# Editing an antibody Fv against a HicB family antitoxin

A glutamate on a helix, with further acidic residues in the turns on either side, marked the site studied here on a bacterial HicB family antitoxin of a type II toxin-antitoxin system. The binder was an antibody Fv. All structures and binding effects described below came from computation rather than measurement.

Target sequence: MKREFMVYIQWDAESKMFIGTVPALPAAHSYAPTIELLRENIKEAIELVLEDHGESYEDMPTFISLESISIAG

Starting design: VH: EVQLQQSGAELVRAGSSVKMSCKASGYSFTKSRMNWVKQRPGQGLEWIGYIRPSIDEAKYNEKFKGKTTLTVDKSSSTAYMQLRSLTSEDSAVYFCARILIGTGPRAMDYWGQGTTLTVSS VL: DISMTQGTSSLSARLGDRVTISCRASQDVSGALNWYQQKPDGTVSLLIYYASNLHSGVPSRFSGSGSGTDYSLTISTLEQEDIATYFCQQILDYPWTFGGGTKLEIK

Predicted structure:
Amino acid sequence: MKREFMVYIQWDAESKMFIGTVPALPAAHSYAPTIELLRENIKEAIELVLEDHGESYEDMPTFISLESISIAG
Amino acid sequence: EVQLQQSGAELVRAGSSVKMSCKASGYSFTKSRMNWVKQRPGQGLEWIGYIRPSIDEAKYNEKFKGKTTLTVDKSSSTAYMQLRSLTSEDSAVYFCARILIGTGPRAMDYWGQGTTLTVSS
Amino acid sequence: DISMTQGTSSLSARLGDRVTISCRASQDVSGALNWYQQKPDGTVSLLIYYASNLHSGVPSRFSGSGSGTDYSLTISTLEQEDIATYFCQQILDYPWTFGGGTKLEIK
């Protein structure tokens, strides 16, 4: 079974870039002008973080969900 | 301070091979791609390819695949480019240039000073 | 291959002028475009990445703009040190390709 990492993707209108972060691996982040390039960049960032730490995958938190919670304005 | 120090100018005979170097300092060599770029007089820039030192894996522009071999020595933070079967068309300035993996943009943010290759008949 | 065209190979301007250098891609590169400066001594440096983002340490008189196939580099107030050749580069698809360059001179 391949290891999967959830990526949180945001658009930054000022820089005109997609920004990707990896909640389970906070050191892995990147940006790119298209989602396709961002996926490539994030994959490389994840690989680099895992290589640097020699990593204990068994200690990583399990992703469950991302949810929207409304606050009165 | 990031630096890419390239080896000195080369004058070589047609038909031979040459290997030039690019020594990196001031950053983690394995967290980058090392690119190589050719510039002939009166012509623009041509991307030759890159190598990822962390996995010792190269990607080539198809035009250069039979001409070039990219390698690295991680212990000395040095990238190498070998050119084979040299002809006058290989006479050019060759640059190394890094792209940081993951945390930076896909941009060659630091370049070496260039190595001039002159191929004589 | 995506070809990159810089329609002007040489451009002369006066100190203090606003200068715009154009770059056109043969197909949509979606902002995956960088600008480089090559000084007369041959040194190359990054100016702009991803069409409009200023690289660290680059003077604010440089800016980039454009989308799709049409991009430009602007120097708001030309200075003596800006004498150089300027190259665009697309990094959307392999092989990555450069424009032919625009040599900027002071008249």

Numbering runs sequentially along each chain. Binder residues carry the prefix VH or VL, and unprefixed residues belong to the target. Each trial modified the best design so far, the incumbent.

At the outset, VH Lys31, VH Arg33, VH Arg52 and VH Arg106 formed salt bridges with Asp52, Glu44, Glu47 and Glu40, respectively. VL Tyr50 lay against Met17 and the stretch from Tyr31 to Pro33.

## Trial 1: VH leucine 100 to glutamate, VH arginine 106 to methionine, VL serine 30 to glycine

Relative to the starting design, these edits strengthened the predicted interaction and were carried forward. In CDR-H3, VH Met106 replaced the arginine's bonds to Glu40 and Asn41 with packing against Leu37 and Glu40, plausibly suiting the leucine's nonpolar surface. VH Arg33 took over Glu40, VL Tyr50 bonded to Asn41, VL Ile91 replaced VL Leu92 against Leu37, and VL Asn53 lost its bond to Ser15. The other edited positions made little or no contact, and no edit could be credited alone.

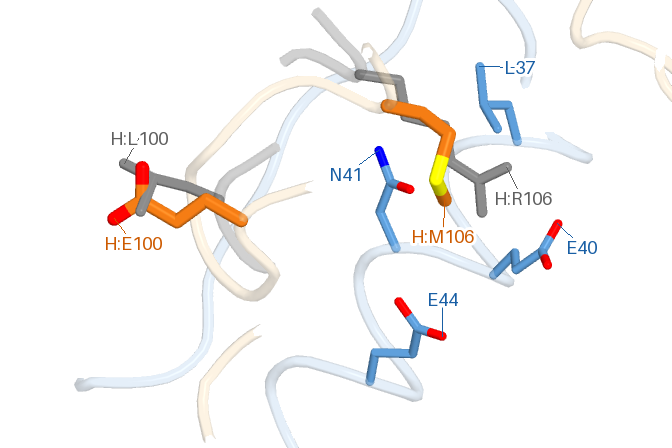
VH arginine 106 to methionine and leucine 100 to glutamate near Leu37, Glu40 and Asn41, with old side chains gray, new ones orange and target residues blue. In every panel, a dashed line is a polar contact in that particular model; only those that persist from model to model count as bonds in the text.

## Trial 2: VH arginine 52 to tyrosine, VH glycine 102 to leucine

This pair was expected to weaken the complex greatly, and no reliable binding mode emerged. In the incumbent, VH Arg52 of CDR-H2 bridged Glu44 and Glu47, a charge pairing unavailable to tyrosine, while the backbone of VH Gly102 bonded to Ser30.

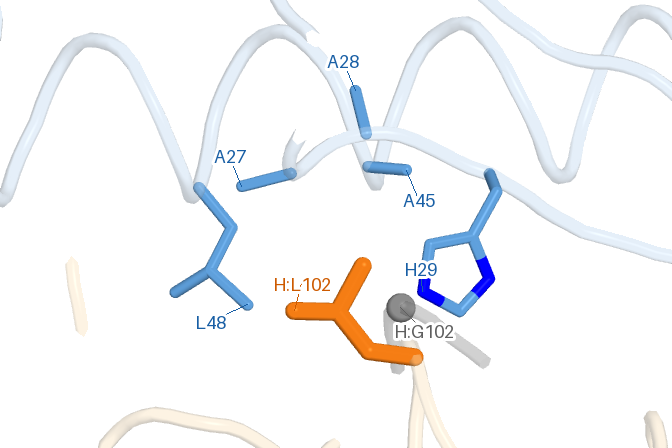
VH glycine 102 to leucine near His29, Ala45 and Leu48.

## Trial 3: VH lysine 31 to arginine, VH arginine 33 to tyrosine, VL tyrosine 49 to valine

Engineered into the incumbent, these edits sharply loosened predicted binding and left the Fv's placement uncertain. VH position 31 stayed positive, and the framework residue VL Tyr49 had only grazed Tyr31. Removing the charge that paired VH Arg33 with Glu40 and Glu44 was therefore the likeliest cause.

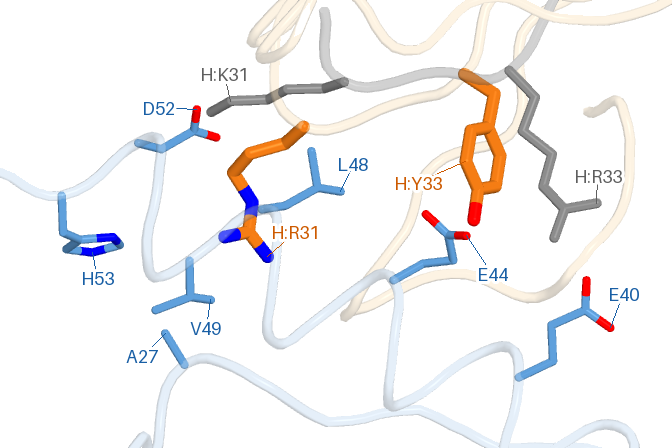
VH lysine 31 to arginine and arginine 33 to tyrosine near Glu40, Glu44 and Asp52.

## Trial 4: VH tyrosine 50 to asparagine, VH glycine 102 to leucine, VL asparagine 53 to tyrosine

This variant's modelled grip was far looser than before, with no dependable structure. VH Tyr50 and VL Asn53 had been marginal contacts. Leucine at VH position 102 may have disturbed the loop bonded to Ser30, although it was not isolated here.

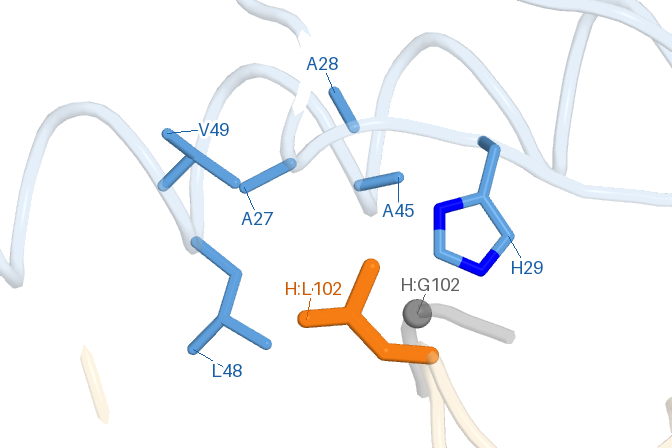
VH glycine 102 to leucine near His29, Leu48 and Val49.

## Trial 5: VH lysine 31 to alanine, VH proline 105 to phenylalanine, VL tyrosine 94 to asparagine

Relative to the incumbent, these edits made the predicted interaction much weaker, and the complex could not be modelled convincingly. Alanine could reproduce neither the salt bridge from VH Lys31 to Asp52 nor its packing on Leu48. Asparagine was probably too short to replace VL Tyr94, which had hydrogen-bonded to Glu40. VH Pro105 had only brushed Tyr31.

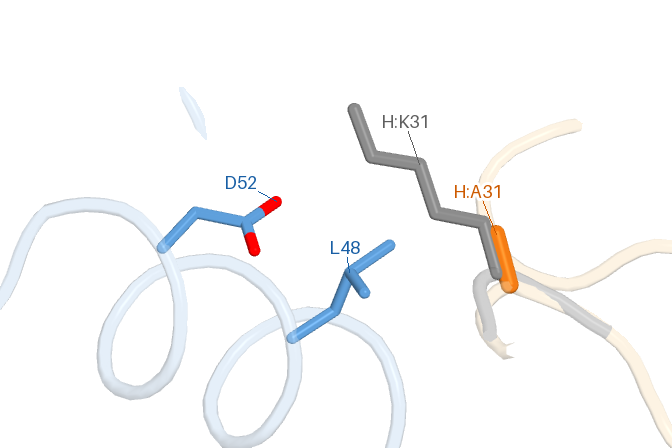
VH lysine 31 to alanine beside Leu48 and Asp52.

## Trial 6: VL alanine 32 to valine, VL leucine 92 to valine, VL tyrosine 94 to phenylalanine

These edits were expected to weaken the complex, and the resulting orientation was unreliable. Phenylalanine lacked the hydroxyl that VL Tyr94 had offered Glu40. The valines added bulk near Pro33 and Leu37 and shortened the side chain resting on Thr34, so any of the changes could have contributed.

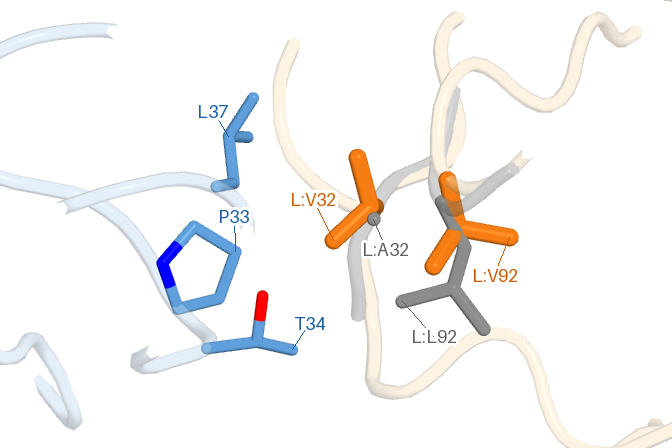
VL alanine 32 to valine and leucine 92 to valine near Pro33, Thr34 and Leu37.

## Trial 7: VH arginine 52 to glutamine, VL glycine 30 to tyrosine

Introduced together, these edits loosened predicted binding severely and yielded no trustworthy complex. Neutral glutamine could not preserve the salt bridges to Glu44 and Glu47, and tyrosine may have crowded CDR-L1 near Pro33 and Thr34.

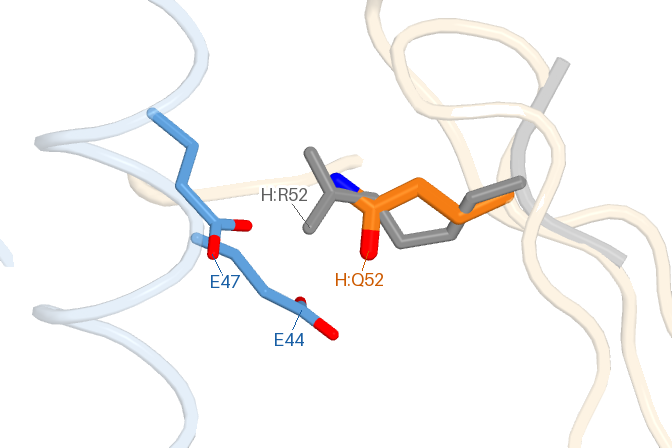
VH arginine 52 to glutamine beside Glu44 and Glu47.

## Trial 8: VL leucine 92 to glutamine

The glutamine variant's predicted grip was tighter than before, and it became the incumbent. This CDR-L3 position kept its packing against Thr34 and added a hydrogen bond to it. An amide apparently suited the threonine's polar surroundings better than a purely hydrocarbon side chain.

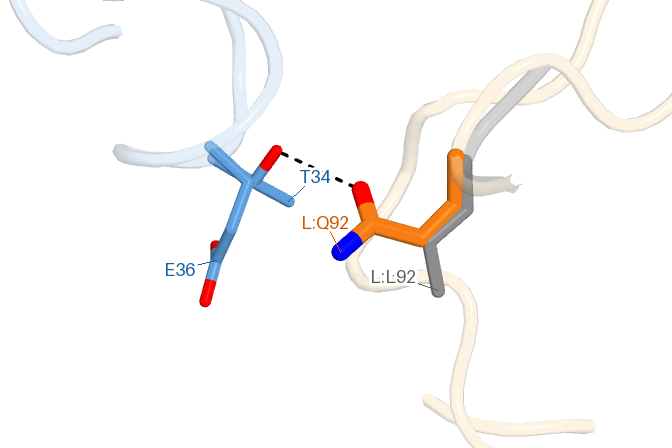
VL leucine 92 to glutamine beside Thr34 and Glu36.

## Trial 9: VH arginine 52 to histidine

Relative to the incumbent, histidine made the computed interaction weaker. It still rested on Glu44, now joined by packing from VH Arg33, but its position no longer formed salt bridges with Glu44 and Glu47. Packing seemingly could not replace a long, charged side chain.

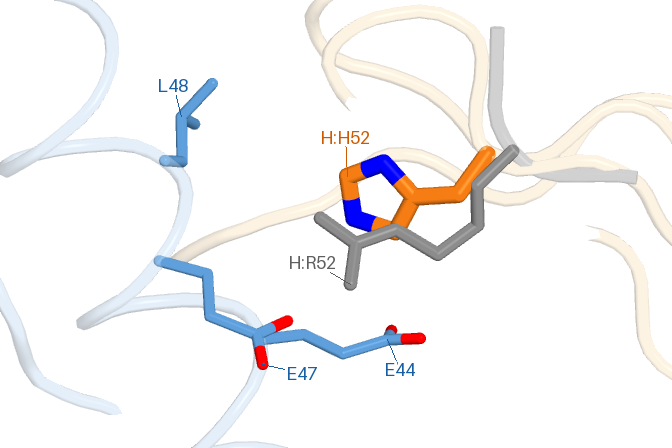
VH arginine 52 to histidine near Glu44, Glu47 and Leu48.

## Trial 10: VL glycine 30 to alanine, VL tyrosine 49 to isoleucine

This pair was expected to weaken the complex substantially. VL Ala30 remained peripheral, VL Ile49 lost a faint contact with Tyr31, and VL Gln92 disengaged from Thr34. A shift in the light chain was possible, but the edited residues' own contacts did not explain so large an effect.

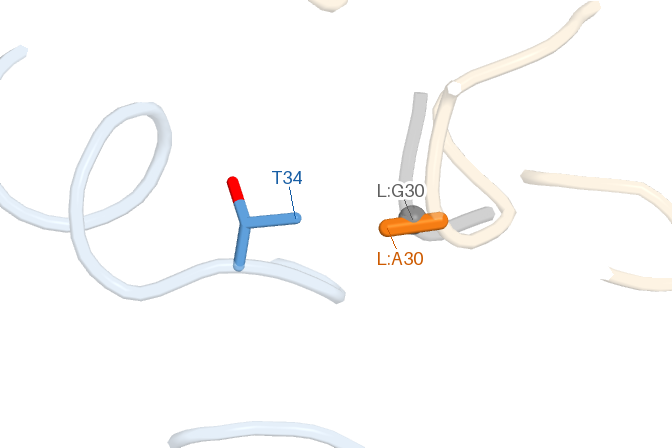
VL glycine 30 to alanine near Thr34.

## Trial 11: VL tyrosine 50 to glycine

Engineered into CDR-L2, glycine loosened predicted binding. The tyrosine had covered Met17, Tyr31, Ala32, Pro33 and Leu37 and hydrogen-bonded to Asn41, whereas glycine merely skimmed Met17. CDR-H3 gained backbone bonds to Tyr31, and VH Met106 exchanged Glu40 for Asn41, but this apparently did not compensate for the missing ring.

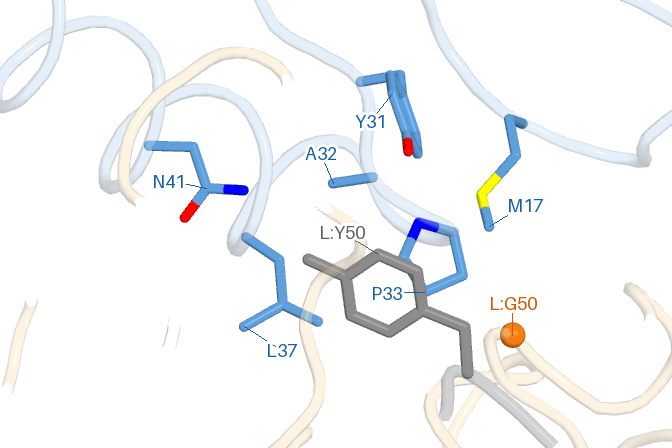
VL tyrosine 50 to glycine near Met17, Tyr31, Pro33, Leu37 and Asn41.

## Trial 12: VH methionine 106 to glycine, VL glycine 30 to tyrosine, VL alanine 32 to valine

This variant's computed grip was much looser than before, and its position on the target was unresolved. Glycine removed the side chain lying against Leu37 and Glu40, while both VL edits added bulk near Pro33. Lost packing and crowding were both plausible causes.

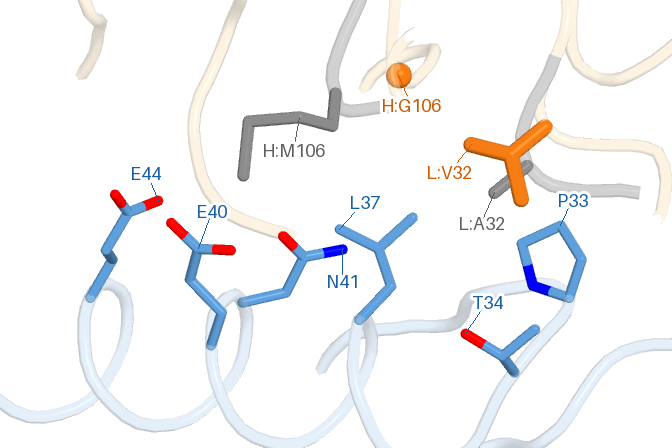
VH methionine 106 to glycine and VL alanine 32 to valine near Pro33, Leu37 and Glu40.

## Trial 13: VH proline 105 to lysine, VL tyrosine 49 to phenylalanine

Relative to the incumbent, these edits made the predicted interaction stronger, and both were kept. Each position only grazed Tyr31, before and after. The backbone of VH Gly104 gained a hydrogen bond to Asn41, while VL Tyr50 lost contact with Ala32. Removing proline may have let CDR-H3 settle differently, but neither edit was tested alone.

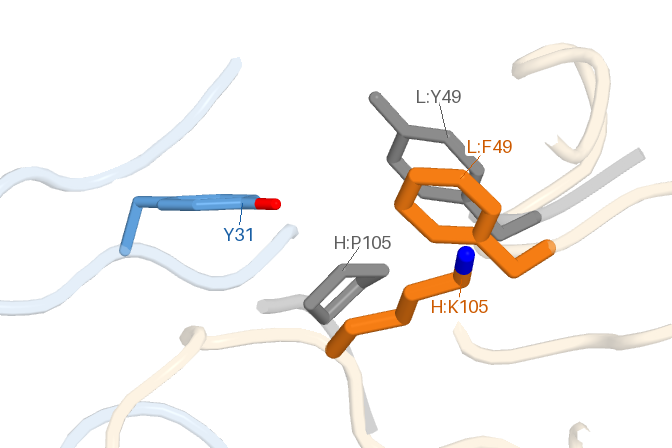
VH proline 105 to lysine and VL tyrosine 49 to phenylalanine near Tyr31.

## Trial 14: VH lysine 31 to phenylalanine, VH isoleucine 101 to valine, VH glycine 104 to serine

These edits were expected to weaken the complex markedly. VH Phe31 lay against Leu48 and Glu51 but gave up the Asp52 salt bridge, and the shorter VH Val101 kept Glu44 but lost Leu48. VH Ser104 retained the Asn41 bond and added bonds to Ser30 and Tyr31, which apparently could not offset those losses.

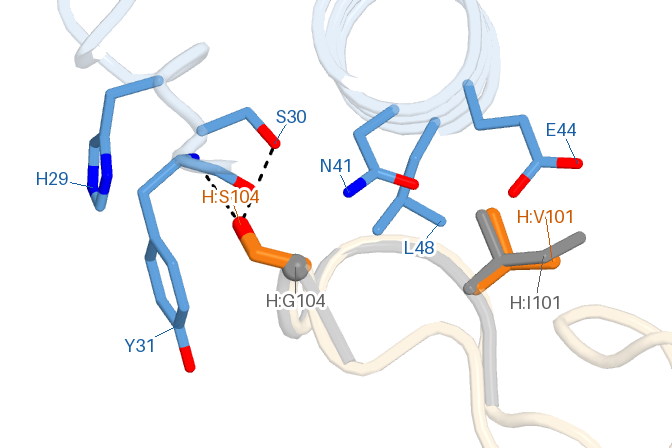
VH glycine 104 to serine and isoleucine 101 to valine near Ser30, Tyr31, Glu44 and Leu48.

## Trial 15: VH arginine 33 to asparagine

Placed in CDR-H1, asparagine greatly loosened predicted binding. A hydrogen bond to Glu44 replaced the salt bridges to Glu40 and Glu44, and a new pairing of VH Arg52 with Glu51 did not rescue the design. This isolated edit suggested that the neighbouring carboxylates needed a long, positive partner.

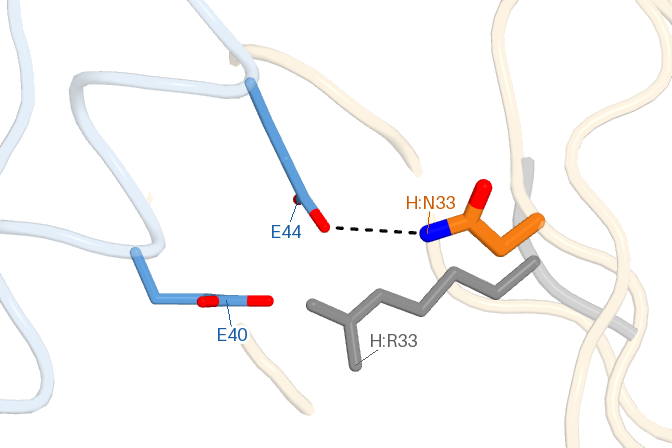
VH arginine 33 to asparagine beside Glu40 and Glu44.

## Trial 16: VH glycine 104 to leucine, VL valine 29 to leucine

This variant's predicted grip was far looser than before. VH Leu104 lost the backbone bond to Asn41 and made no stable contact, perhaps because its bulk displaced the loop. VL position 29 stayed at the fringe of Thr34, although an indirect effect could not be excluded.

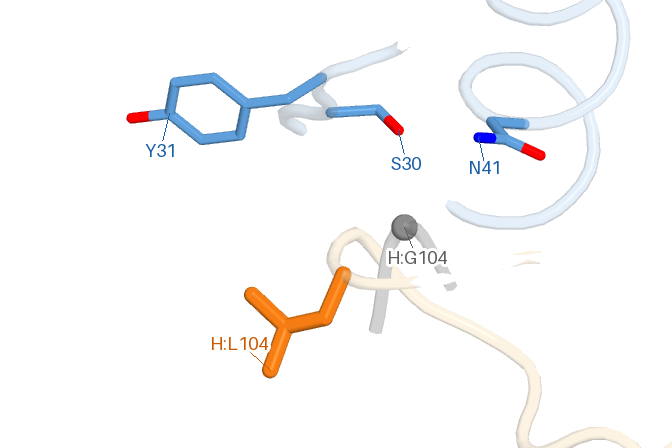
VH glycine 104 to leucine near Ser30, Tyr31 and Asn41.

## Trial 17: VH glycine 102 to leucine

Relative to the incumbent, this edit alone made the modelled interaction weaker. The glycine by now only skirted Leu48, whereas leucine packed against both Ala45 and Leu48. VL Tyr50 regained Ala32, but VH Gly104 lost its bond to Asn41 and VL Gln92 lost one it had acquired with Glu36. The added packing seemed to disturb polar contacts elsewhere.

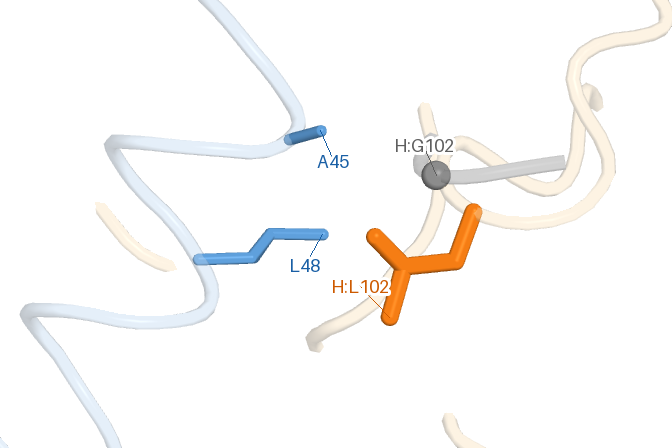
VH glycine 102 to leucine beside Ala45 and Leu48.

## Trial 18: VH arginine 52 to lysine, VL glycine 30 to methionine, VL tyrosine 50 to valine

These edits were expected to weaken the complex severely, and no credible arrangement was found. Lysine kept the charge facing Glu44 and Glu47 but lacked arginine's broad guanidinium group. Valine could match neither the coverage of VL Tyr50 nor its bond to Asn41, and methionine added bulk near Pro33. Their effects could not be separated.

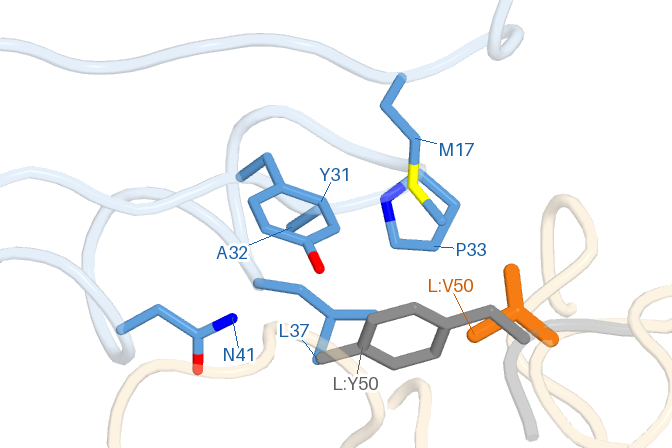
VL tyrosine 50 to valine near Met17, Tyr31, Pro33, Leu37 and Asn41.

## The resulting design

The best design arose in trial 13 and carried VH Glu100, VH Lys105, VH Met106, VL Gly30, VL Phe49 and VL Gln92. It was predicted to bind far better than the starting Fv, with moderate confidence in the modelled interface.

Final design: VH: EVQLQQSGAELVRAGSSVKMSCKASGYSFTKSRMNWVKQRPGQGLEWIGYIRPSIDEAKYNEKFKGKTTLTVDKSSSTAYMQLRSLTSEDSAVYFCARIEIGTGKMAMDYWGQGTTLTVSS VL: DISMTQGTSSLSARLGDRVTISCRASQDVGGALNWYQQKPDGTVSLLIFYASNLHSGVPSRFSGSGSGTDYSLTISTLEQEDIATYFCQQIQDYPWTFGGGTKLEIK

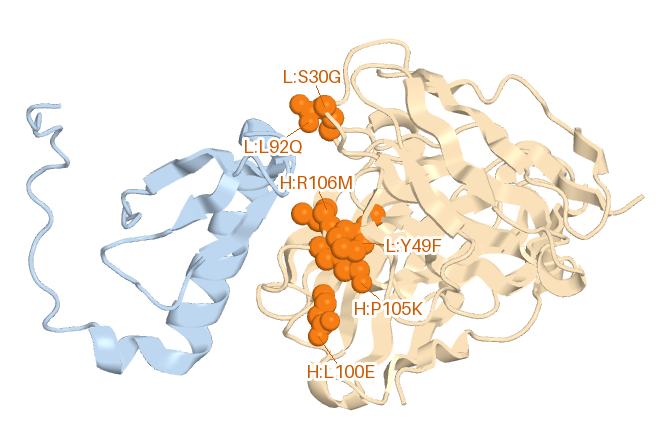
The whole final complex, with the target pale blue, the binder pale orange and side chains differing from the start as orange spheres.

## What the target wanted from a binder

The predictions favored long, positive side chains along the acidic helix: VH Arg33 for Glu40 and Glu44, VH Arg52 for Glu44 and Glu47 and, less conclusively, VH Lys31 for Asp52. Beside Met17, Tyr31, Pro33 and Leu37 they favored the broad ring of VL Tyr50, which also bonded to Asn41. At Thr34 and Glu36 they favored the amide of VL Gln92.

The best model also placed nonpolar VH Ile101 against Leu48, VH Met106 and VL Ile91 against Leu37, and the hydroxyl of VL Tyr94 at Glu40, although none was tested singly.

The predictions argued against neutralizing VH Arg33 or VH Arg52, removing the ring of VL Tyr50 and placing leucine at VH position 102. Combined edits also cautioned against enlarging VH Gly104 or VL Gly30 and against branched aliphatic residues at VL position 49. Added contacts were not favored when they came at the expense of existing salt bridges and hydrogen bonds.